An aspartate, the second of an adjacent pair in a surface loop, lay within the site where an antibody Fv was modelled against glutaredoxin from a Deltaproteobacteria bacterium. All structures were predicted and all outcomes computed by comparing those predictions; nothing was measured.

Target sequence: MARVTMYTTTVCPFCMQAKRLLRERGISYEEINVETDASLRDEMISRAAGRRTVPQIFIDDAHVGGYVELRALADRGGLAHLP

Starting Fv: VH: QVQLQQSDAELVKPGASVKISCKASGYTFTYPFIHWVKQKPEQGLEWIGYIFPKNGNTKYNEKFKGKATLTADKSSSTAYMQLNSLTSEDSAVYFCKMGPFAYWGQGTTLTVSS VL: DIVMTQSQKFMSTSLGNRVSVTCKASQNVFNFLAWFQQKPGQSPKTLIYSATNRHSGVPDRFTGSGSGTDFTLTINNVQSEDLAEYFCQQYFSSPHTFGGGTKLEIK

Predicted starting complex, target first:
């Protein structure tokens, strides 16, 4: 099972950048598209402490944030332990 | 109001098993993970593992593999932890909590008498 | 495993003072750090998450600072109800691990 979870919508430039960042590092992720499912959007908002924007990224249940936060974490070596 | 209500204290003999419950209310049970923590006065706090009620996926601290089994029942909004082959080292207060840091249950005291 | 060290096991202070509880991680945990308060005979209560964010209902006098390996919980204007034990926890890497605790006495 992938340890990274990303909530997305279909047309989402920051989601594309986040996916590219993970793929370039060989990190698997589970994508949850919330565009047409209100319950998945509510799930994201609840787990992301009320944040409504995409992407929202988690390692297991630890909330990383969006693309900017993921990139900052990656630049500091915080993804090096992920398969 | 988020609440995690745990089952009552247990007094059991060595070798037995016990199942501690954690009933959730005030939020959507399937959204966060449920974590379990052991507390002993002289050994502090130890993370046991988590379960994701949405799909039943678990992760365990290596120290507790084979000792603890985590399950969840979505229909009753209740998480469970079973502890097997009890010894005096298992005597402790056990907590469930919502997510990696948020709301804690009230704790369940387990006493394993010799 | 990532070891969380709280070097002060006991601290004593007076009402109104400022006190700082420290926590050191054996490895970089970035900002995946929480602080808990546990009063005698009670379950823990979450004070701080993500190193610096106050949890809902936590008074302004509790602040978290630090990142990486060195973290501090600061209690300004200490009140009598702050008599408790304070723990840090990292949730960056499994197993999640806790500091040994710091017991605060109010004199």
């Amino acid at each position: 099972m992938a340890r990274v979870t990303m909530y997305t919508t279909t047309v989402c430039p920051f989601c594309m950048q986040a996916k590219r960042l993970l793929r370039e590092r060989g990190i698997s992720y589970e994508e949850i598209n919330v565009e047409t499912d209100a319950s998945l959007r509510d799930e994201m908002i609840s787990r992301a402490a009320g944040r409504r924007t995409v992407p929202q990224i988690f390692i297991d249940d630890a909330h990383v944030g969006g693309y900017v936060e993921l990139r900052a974490l990656a630049d500091r070596g915080g993804l090096a332990h992920l398969p | 109001q988020v609440q995690l209500q745990q089952s009552d204290a247990e007094l059991v003999k060595p070798g037995a098993s016990v199942k501690i419950s954690c009933k959730a209310s005030g939020y959507t049970f399937t959204y966060p993970f449920i974590h379990w923590v052991k507390q002993k006065p002289e050994q502090g706090l130890e993370w046991i593992g988590y379960i994701f009620p949405k799909n039943g996926n678990t992760k365990y601290n290596e120290k507790f593999k084979g000792k603890a089994t985590l399950t969840a029942d979505k229909s009753s909004s209740t998480a469970y932890m079973q502890l097997n082959s009890l010894t005096s080292e298992d005597s402790a207060v056990y907590f469930c909590k919502m997510g990696p840091f948020a709301y804690w249950g009230q704790g369940t005291t387990l006493t394993v008498s010799s | 495993d990532i070891v969380m060290t709280q070097s002060q096991k006991f601290m004593s202070t007076s009402l109104g003072n400022r006190v700082s509880v420290t926590c050191k991680a054996s490895q970089n945990v970035f900002n995946f750090l929480a602080w808990f308060q546990q009063k005698p005979g009670q379950s823990p209560k979450t004070l701080i998450y993500s190193a610096t964010n106050r949890h809902s209902g936590v008074p302004d006098r509790f602040t978290g600072s630090g990142s990486g390996t060195d973290f501090t919980l600061t209690i300004n204007n200490v009140q009598s109800e702050d008599l408790a034990e304070y723990f840090c926890q990292q949730y960056f890497s499994s197993p999640h691990t806790f500091g040994g605790g710091t017991k605060l006495e109010i004199k």

Residues were numbered sequentially along each chain, without an antibody numbering scheme. In the starting model, that aspartate, target Asp61, formed a hydrogen bond with heavy-chain His35 and lay against heavy-chain Phe33 and Pro100. Its neighbour Asp60 touched heavy-chain Phe33 and Tyr50. On a target helix, heavy-chain Tyr31 covered Asp42, Glu43 and Ser46, and heavy-chain Lys54 formed a salt bridge with Glu43. Light-chain Phe30, Phe32, Tyr91 and Phe92 met a target surface that included Ala62, Leu73 and His81. Each variant was made from, and compared with, the best design so far, termed the parent sequence.

Of the parent sequence and the heavy-chain G99E variant, the better predicted binder was the parent, by a wide margin. Gly99 in CDR-H3 had only grazed target Asp61, and the variant could not be placed on the target with confidence. Glutamate probably brought both crowding and charge repulsion next to the aspartate.

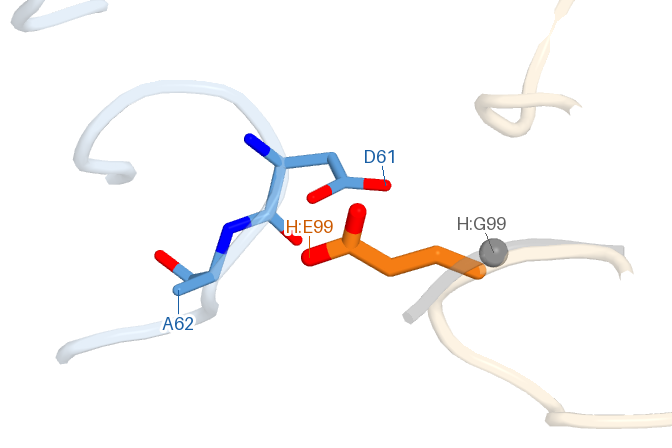
Heavy-chain G99E laid onto the parent's pose, with the old residue in gray, the new side chain in orange and target Asp61 and Ala62 in blue. In every panel, a dashed line is a polar contact in that particular model; the text counts only contacts that most of the models share.

Relative to the parent sequence, heavy-chain F33N was predicted to bind far worse. The CDR-H1 phenyl ring had rested across target Asp60 and Asp61, and with asparagine no reliable complex emerged. This suggested that the starting interface depended on the ring's broad contact with the loop.

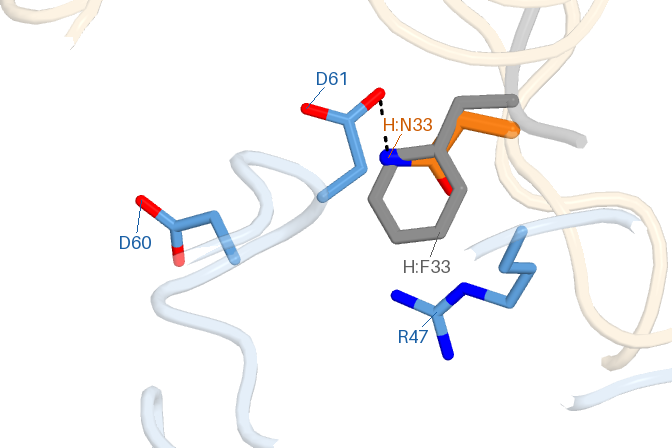
Heavy-chain F33N beside target Arg47, Asp60 and Asp61.

With heavy-chain F33S, predicted binding weakened sharply. The binding mode was again uncertain, so no contacts could be assigned to the serine. Like asparagine, it was presumably too small to replace the ring over target Asp60 and Asp61 in this parent.

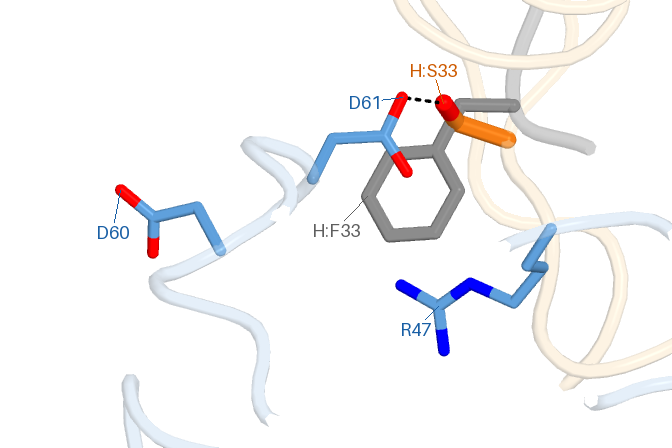
Heavy-chain F33S beside target Arg47, Asp60 and Asp61.

Light-chain H96R was computed against the parent sequence, and the outcome was positive for binding. His96 in CDR-L3 had made no consistent contact, whereas arginine formed a salt bridge with target Asp61. Its greater reach and positive charge apparently suited the acidic loop. The substitution was carried forward.

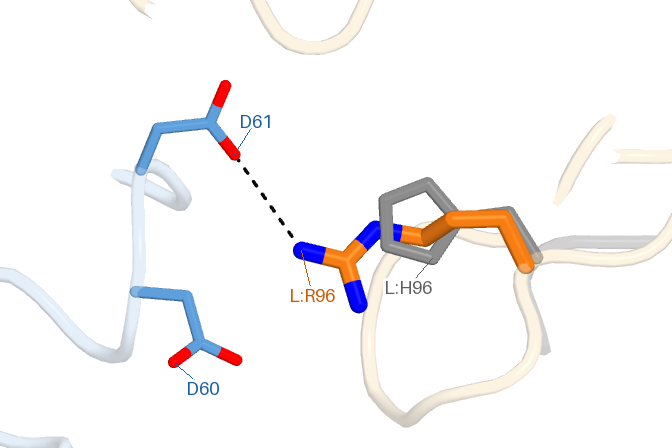
Light-chain H96R with target Asp60 and Asp61.

For heavy-chain F33I+Y50F combined with light-chain F32H+S93N, the prediction was far worse binding. In the parent, heavy-chain Phe33 had covered both target aspartates, and heavy-chain Tyr50 had hydrogen-bonded to Asp60. Light-chain Phe32 had lain against target Ala62, Val64 and Leu73, while light-chain Ser93 had no stable contact. The variant gave no dependable placement. A polar histidine may have suited that nonpolar patch poorly, but the loss could not be assigned to any one substitution.

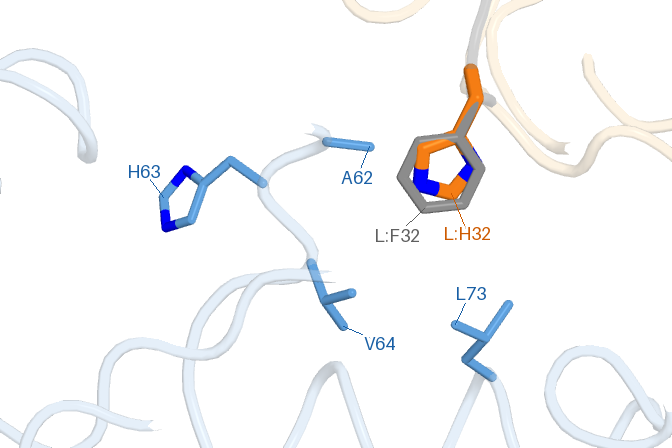
Light-chain F32H laid onto the parent's pose, with target Ala62, His63, Val64 and Leu73.

Heavy-chain Y31Q was a predicted impairment on this target. The CDR-H1 tyrosine had spanned target Asp42, Glu43 and Ser46. Glutamine still touched Glu43 and made a hydrogen bond to Ser46, but lost Asp42. A flat ring appeared to serve this helix face better than a flexible polar chain.

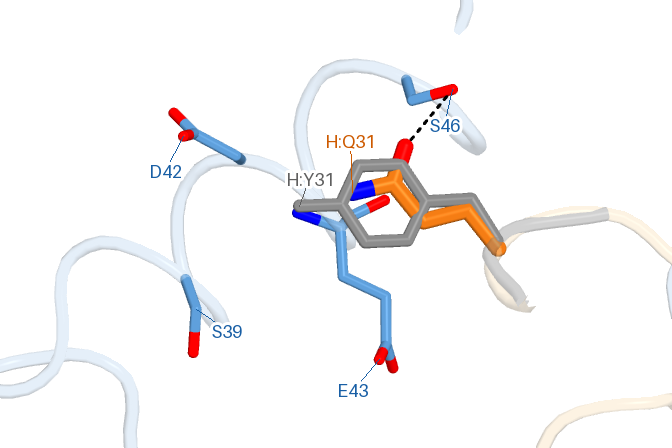
Heavy-chain Y31Q with target Ser39, Asp42, Glu43 and Ser46.

Between the parent sequence and the heavy-chain N57M variant, neither was predicted to be the better binder. Asn57 in CDR-H2 had touched target Met1, and its replacement found no lasting partner. That contact with the target's N terminus seemed to contribute little, and the parent was kept.

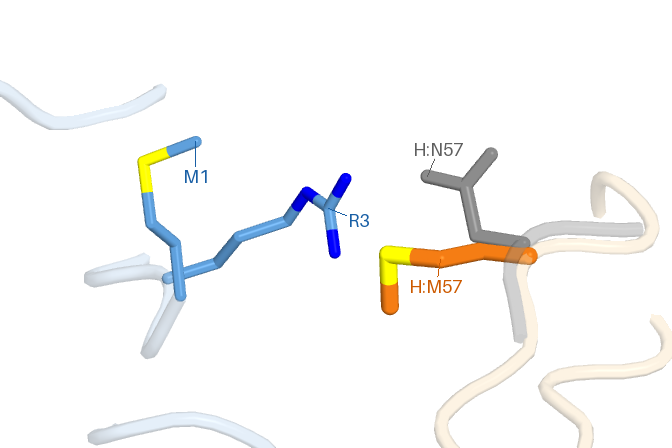
Heavy-chain N57M near target Met1 and Arg3.

Compared with the parent sequence, heavy-chain P32H was expected to bind better. Pro32 in CDR-H1 had not steadily engaged the target. Histidine hydrogen-bonded to target Ser46 and nestled against both Ser46 and Arg47, so its polar ring probably helped by extending the hold on the helix. This variant became the parent sequence.

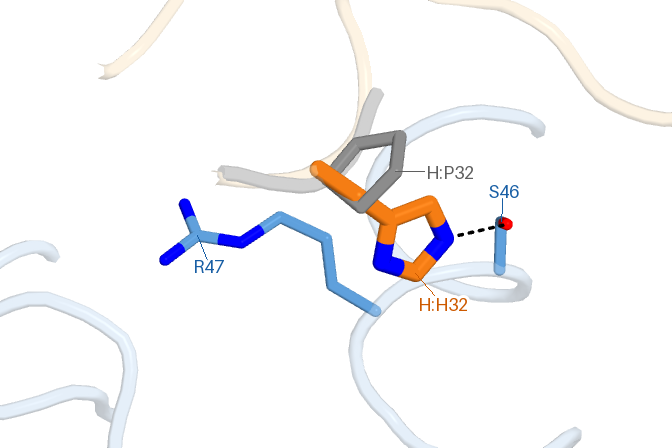
Heavy-chain P32H with target Ser46 and Arg47.

With heavy-chain Y31H+K54R+F101W+A102L, modelled binding improved. His31 stayed against target Asp42, Glu43 and Ser46, although tyrosine's hydrogen bond to the Ser39 backbone was lost. Arg54 in CDR-H2 preserved the salt bridge to target Glu43 and also reached Leu40. CDR-H3 positions 101 and 102 made no persistent target contact before or after. Elsewhere, heavy-chain Lys59 gained a salt bridge to target Asp60, and heavy-chain Asn57 left target Met1. The added contacts of Arg54 and Lys59 offered a plausible explanation, but no single substitution could be credited. All four were carried forward.

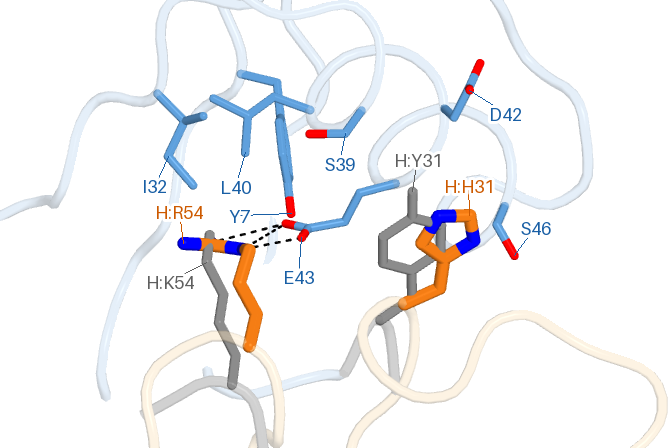
Heavy-chain Y31H+K54R with target residues including Leu40, Asp42, Glu43 and Ser46.

The computed outcome of heavy-chain P100R against the parent sequence was negative for binding. Pro100 in CDR-H3 had sat against target Asp61, whereas arginine lay against target Arg47 and Ala49; heavy-chain His32 also gained packing with target Ser46. The lost Asp61 contact, a less rigid loop or the proximity of two arginines may have outweighed those additions.

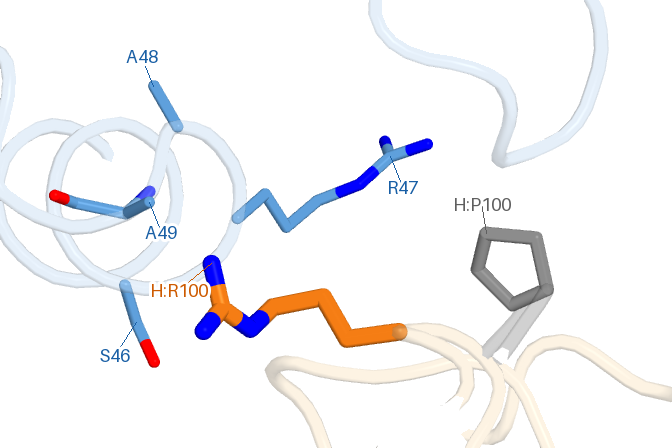
Heavy-chain P100R, with the parent laid onto the variant's pose, near target Ser46, Arg47, Ala48 and Ala49.

For the heavy-chain reversion H31Y, the call was no difference in predicted binding. Both rings covered target Asp42, Glu43 and Ser46, and with tyrosine, heavy-chain His32 added packing against Ser46. Either ring therefore seemed adequate, making Y31H an unlikely source of the earlier combined gain. His31 remained in the parent sequence.

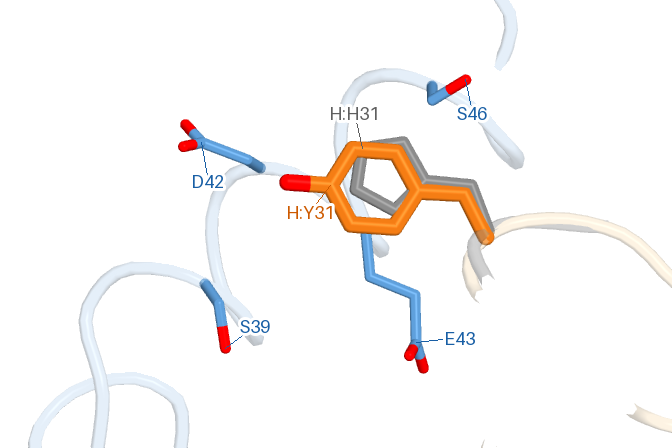
Heavy-chain H31Y with target Ser39, Asp42, Glu43 and Ser46.

Heavy-chain R54M was modelled as an impairment of binding. Arginine had paired with target Glu43 and leaned on Leu40, while methionine merely brushed Glu43. The salt bridge from heavy-chain Lys59 to target Asp60 also disappeared. A long side chain without positive charge appeared insufficient here, although this did not establish that arginine surpassed the original lysine.

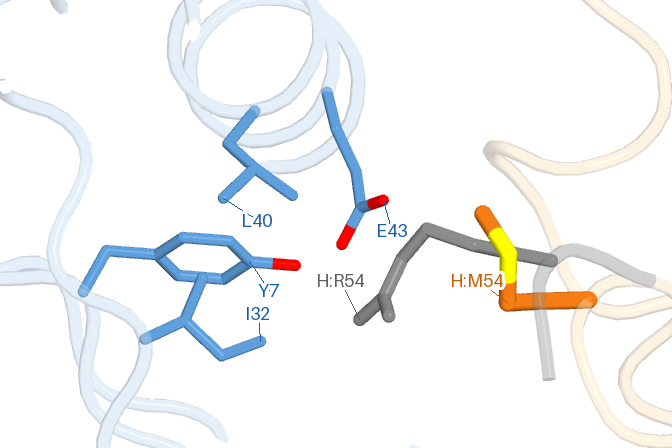
Heavy-chain R54M with target Tyr7, Ile32, Leu40 and Glu43.

Of the parent sequence and the heavy-chain H32L+Y50W+F52I+N57P variant, the parent was the better predicted binder. Leu32 kept contact with target Arg47 but lost the hydrogen bond to Ser46. Trp50 stayed on target Asp60 without tyrosine's hydrogen bonds to Arg3 and Asp60. Ile52 gave up phenylalanine's contact with target Glu43 and only skimmed Arg3, as did Pro57, where asparagine had rested against Arg3. Heavy-chain Arg54 and Lys59 lost their respective contacts with target Leu40 and Asp60, while light-chain Phe32 gained target Val64. The losses probably accumulated, but their individual shares were unresolved.

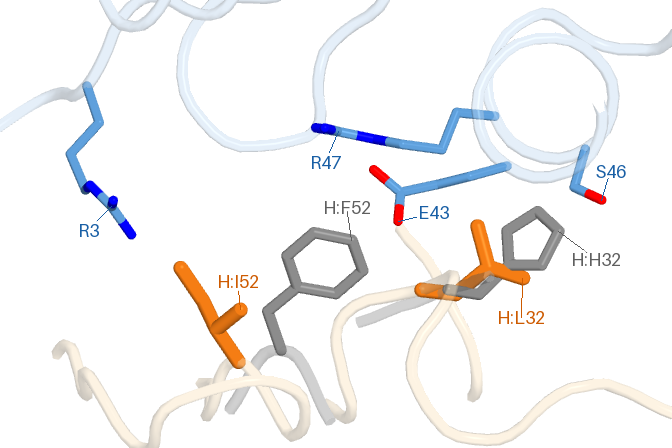
Heavy-chain H32L+F52I with target Arg3, Glu43, Ser46 and Arg47.

Relative to the current parent sequence, heavy-chain F33N was predicted to bind about the same. Asparagine lost the ring's contact with target Asp60 but touched and hydrogen-bonded to Asp61, and heavy-chain Asn57 regained target Met1. The same substitution had been severely damaging in the starting design. Salt bridges acquired since then, from light-chain Arg96 and heavy-chain Lys59, may have secured the acidic loop enough to make the ring dispensable, though the two parents differed at several positions. Phe33 was retained.

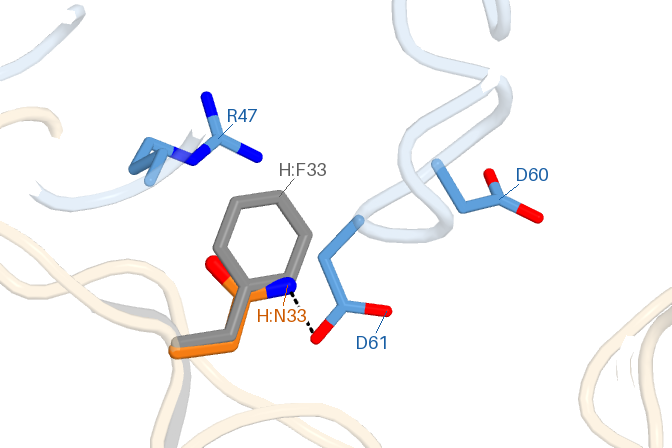
Heavy-chain F33N with target Arg47, Asp60 and Asp61.

With heavy-chain Y50F, predicted binding held steady. Removing the hydroxyl from this CDR-H2 residue eliminated hydrogen bonds to target Arg3 and Asp60, but the ring remained against Asp60, and light-chain Phe32 picked up target Val64. Those bonds may have offered little net benefit, as is common when water can take their place. The parent sequence was unchanged.

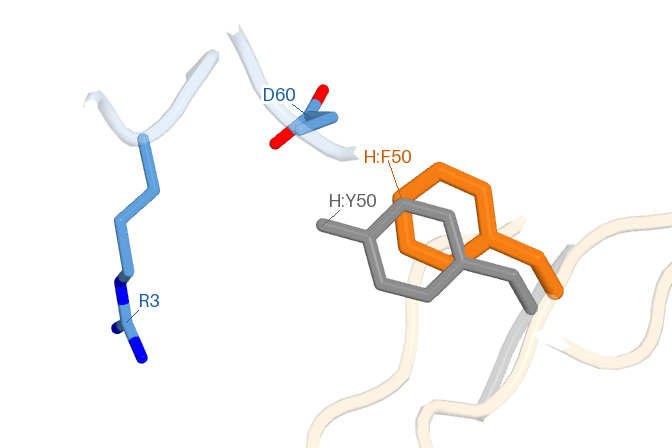
Heavy-chain Y50F with target Arg3 and Asp60.

When heavy-chain G99R was computed against the parent sequence, the outcome was negative for binding. Glycine had made only glancing contact with target Asp61. Arginine hydrogen-bonded to the backbone of target Arg47, and heavy-chain His32 gained packing with target Ser46. These added contacts did not explain the decline, which might have reflected crowding or strain in CDR-H3.

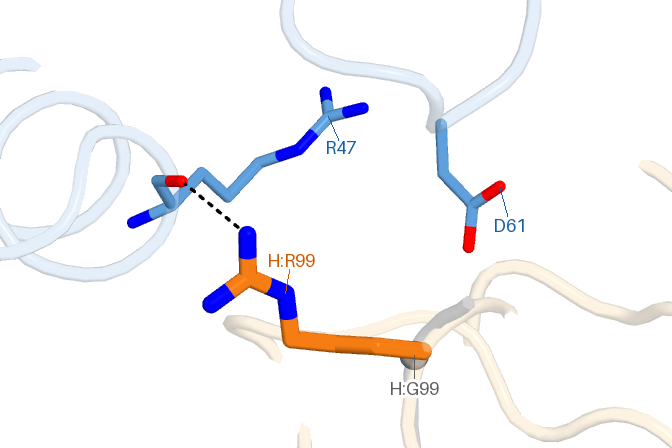
Heavy-chain G99R with target Arg47 and Asp61.

For heavy-chain G99L, the call was worse predicted binding. Leucine, like glycine, scarcely reached target Asp61, and heavy-chain His32 again added packing with target Ser46, so the contacts gave no clear cause. Since acidic, basic and nonpolar replacements had all fared worse, the position probably relied on glycine's small size or backbone freedom.

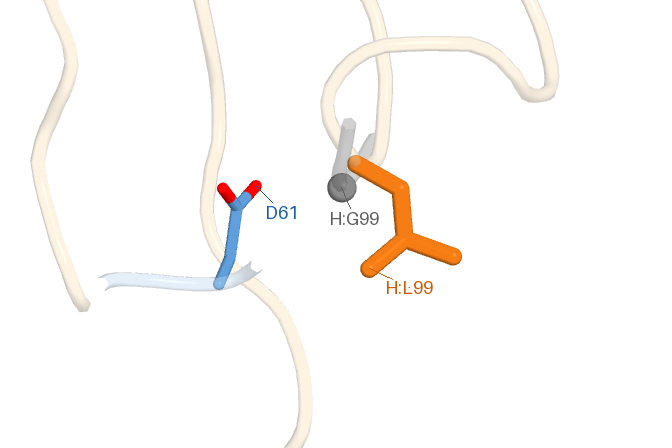
Heavy-chain G99L near target Asp61.

The best design overall carried heavy-chain Y31H+P32H+K54R+F101W+A102L and light-chain H96R. It was predicted to bind far better than the starting Fv, and its interface was modelled with confidence.

Final Fv: VH: QVQLQQSDAELVKPGASVKISCKASGYTFTHHFIHWVKQKPEQGLEWIGYIFPRNGNTKYNEKFKGKATLTADKSSSTAYMQLNSLTSEDSAVYFCKMGPWLYWGQGTTLTVSS VL: DIVMTQSQKFMSTSLGNRVSVTCKASQNVFNFLAWFQQKPGQSPKTLIYSATNRHSGVPDRFTGSGSGTDFTLTINNVQSEDLAEYFCQQYFSSPRTFGGGTKLEIK

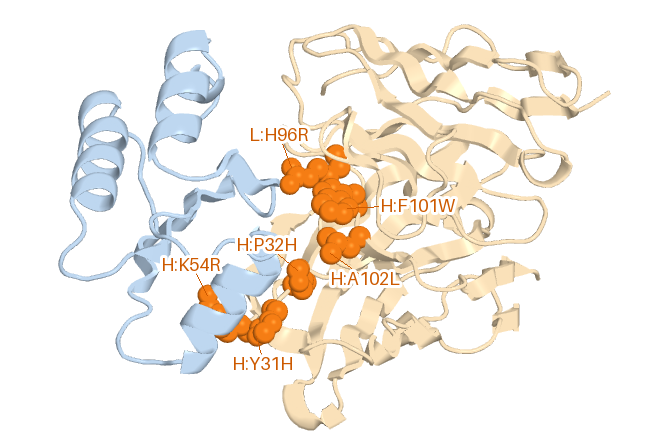
The whole final complex, with the target in pale blue, the binder in pale orange and side chains that differ from the start as orange spheres.

The predictions favored positive charge directed at target Asp60 and Asp61. In the final model, light-chain Arg96 formed salt bridges with both and heavy-chain Lys59 with Asp60, supported by hydrogen bonds from heavy-chain His35 and light-chain Ser94. Around this loop, heavy-chain position 50 accepted tyrosine or phenylalanine. Phenylalanine was the safer choice at heavy-chain position 33, where asparagine was tolerated only in the improved background.

Along the target helix from Leu40 to Arg47, the predictions favored a tyrosine or histidine ring at heavy-chain position 31, a histidine at 32 able to hydrogen-bond to target Ser46, and a basic side chain at 54 opposite target Glu43. The light-chain aromatics at 30, 32, 91 and 92 continued to cover the surface around target Ala62, Leu73 and His81, although none was varied alone.

The predictions disfavored glutamine at heavy-chain position 31, methionine at 54, and small polar residues at 33 in the starting interface. They also argued against adding bulk or charge at heavy-chain Gly99 and Pro100, where even arginine lowered expected binding despite the nearby acidic loop.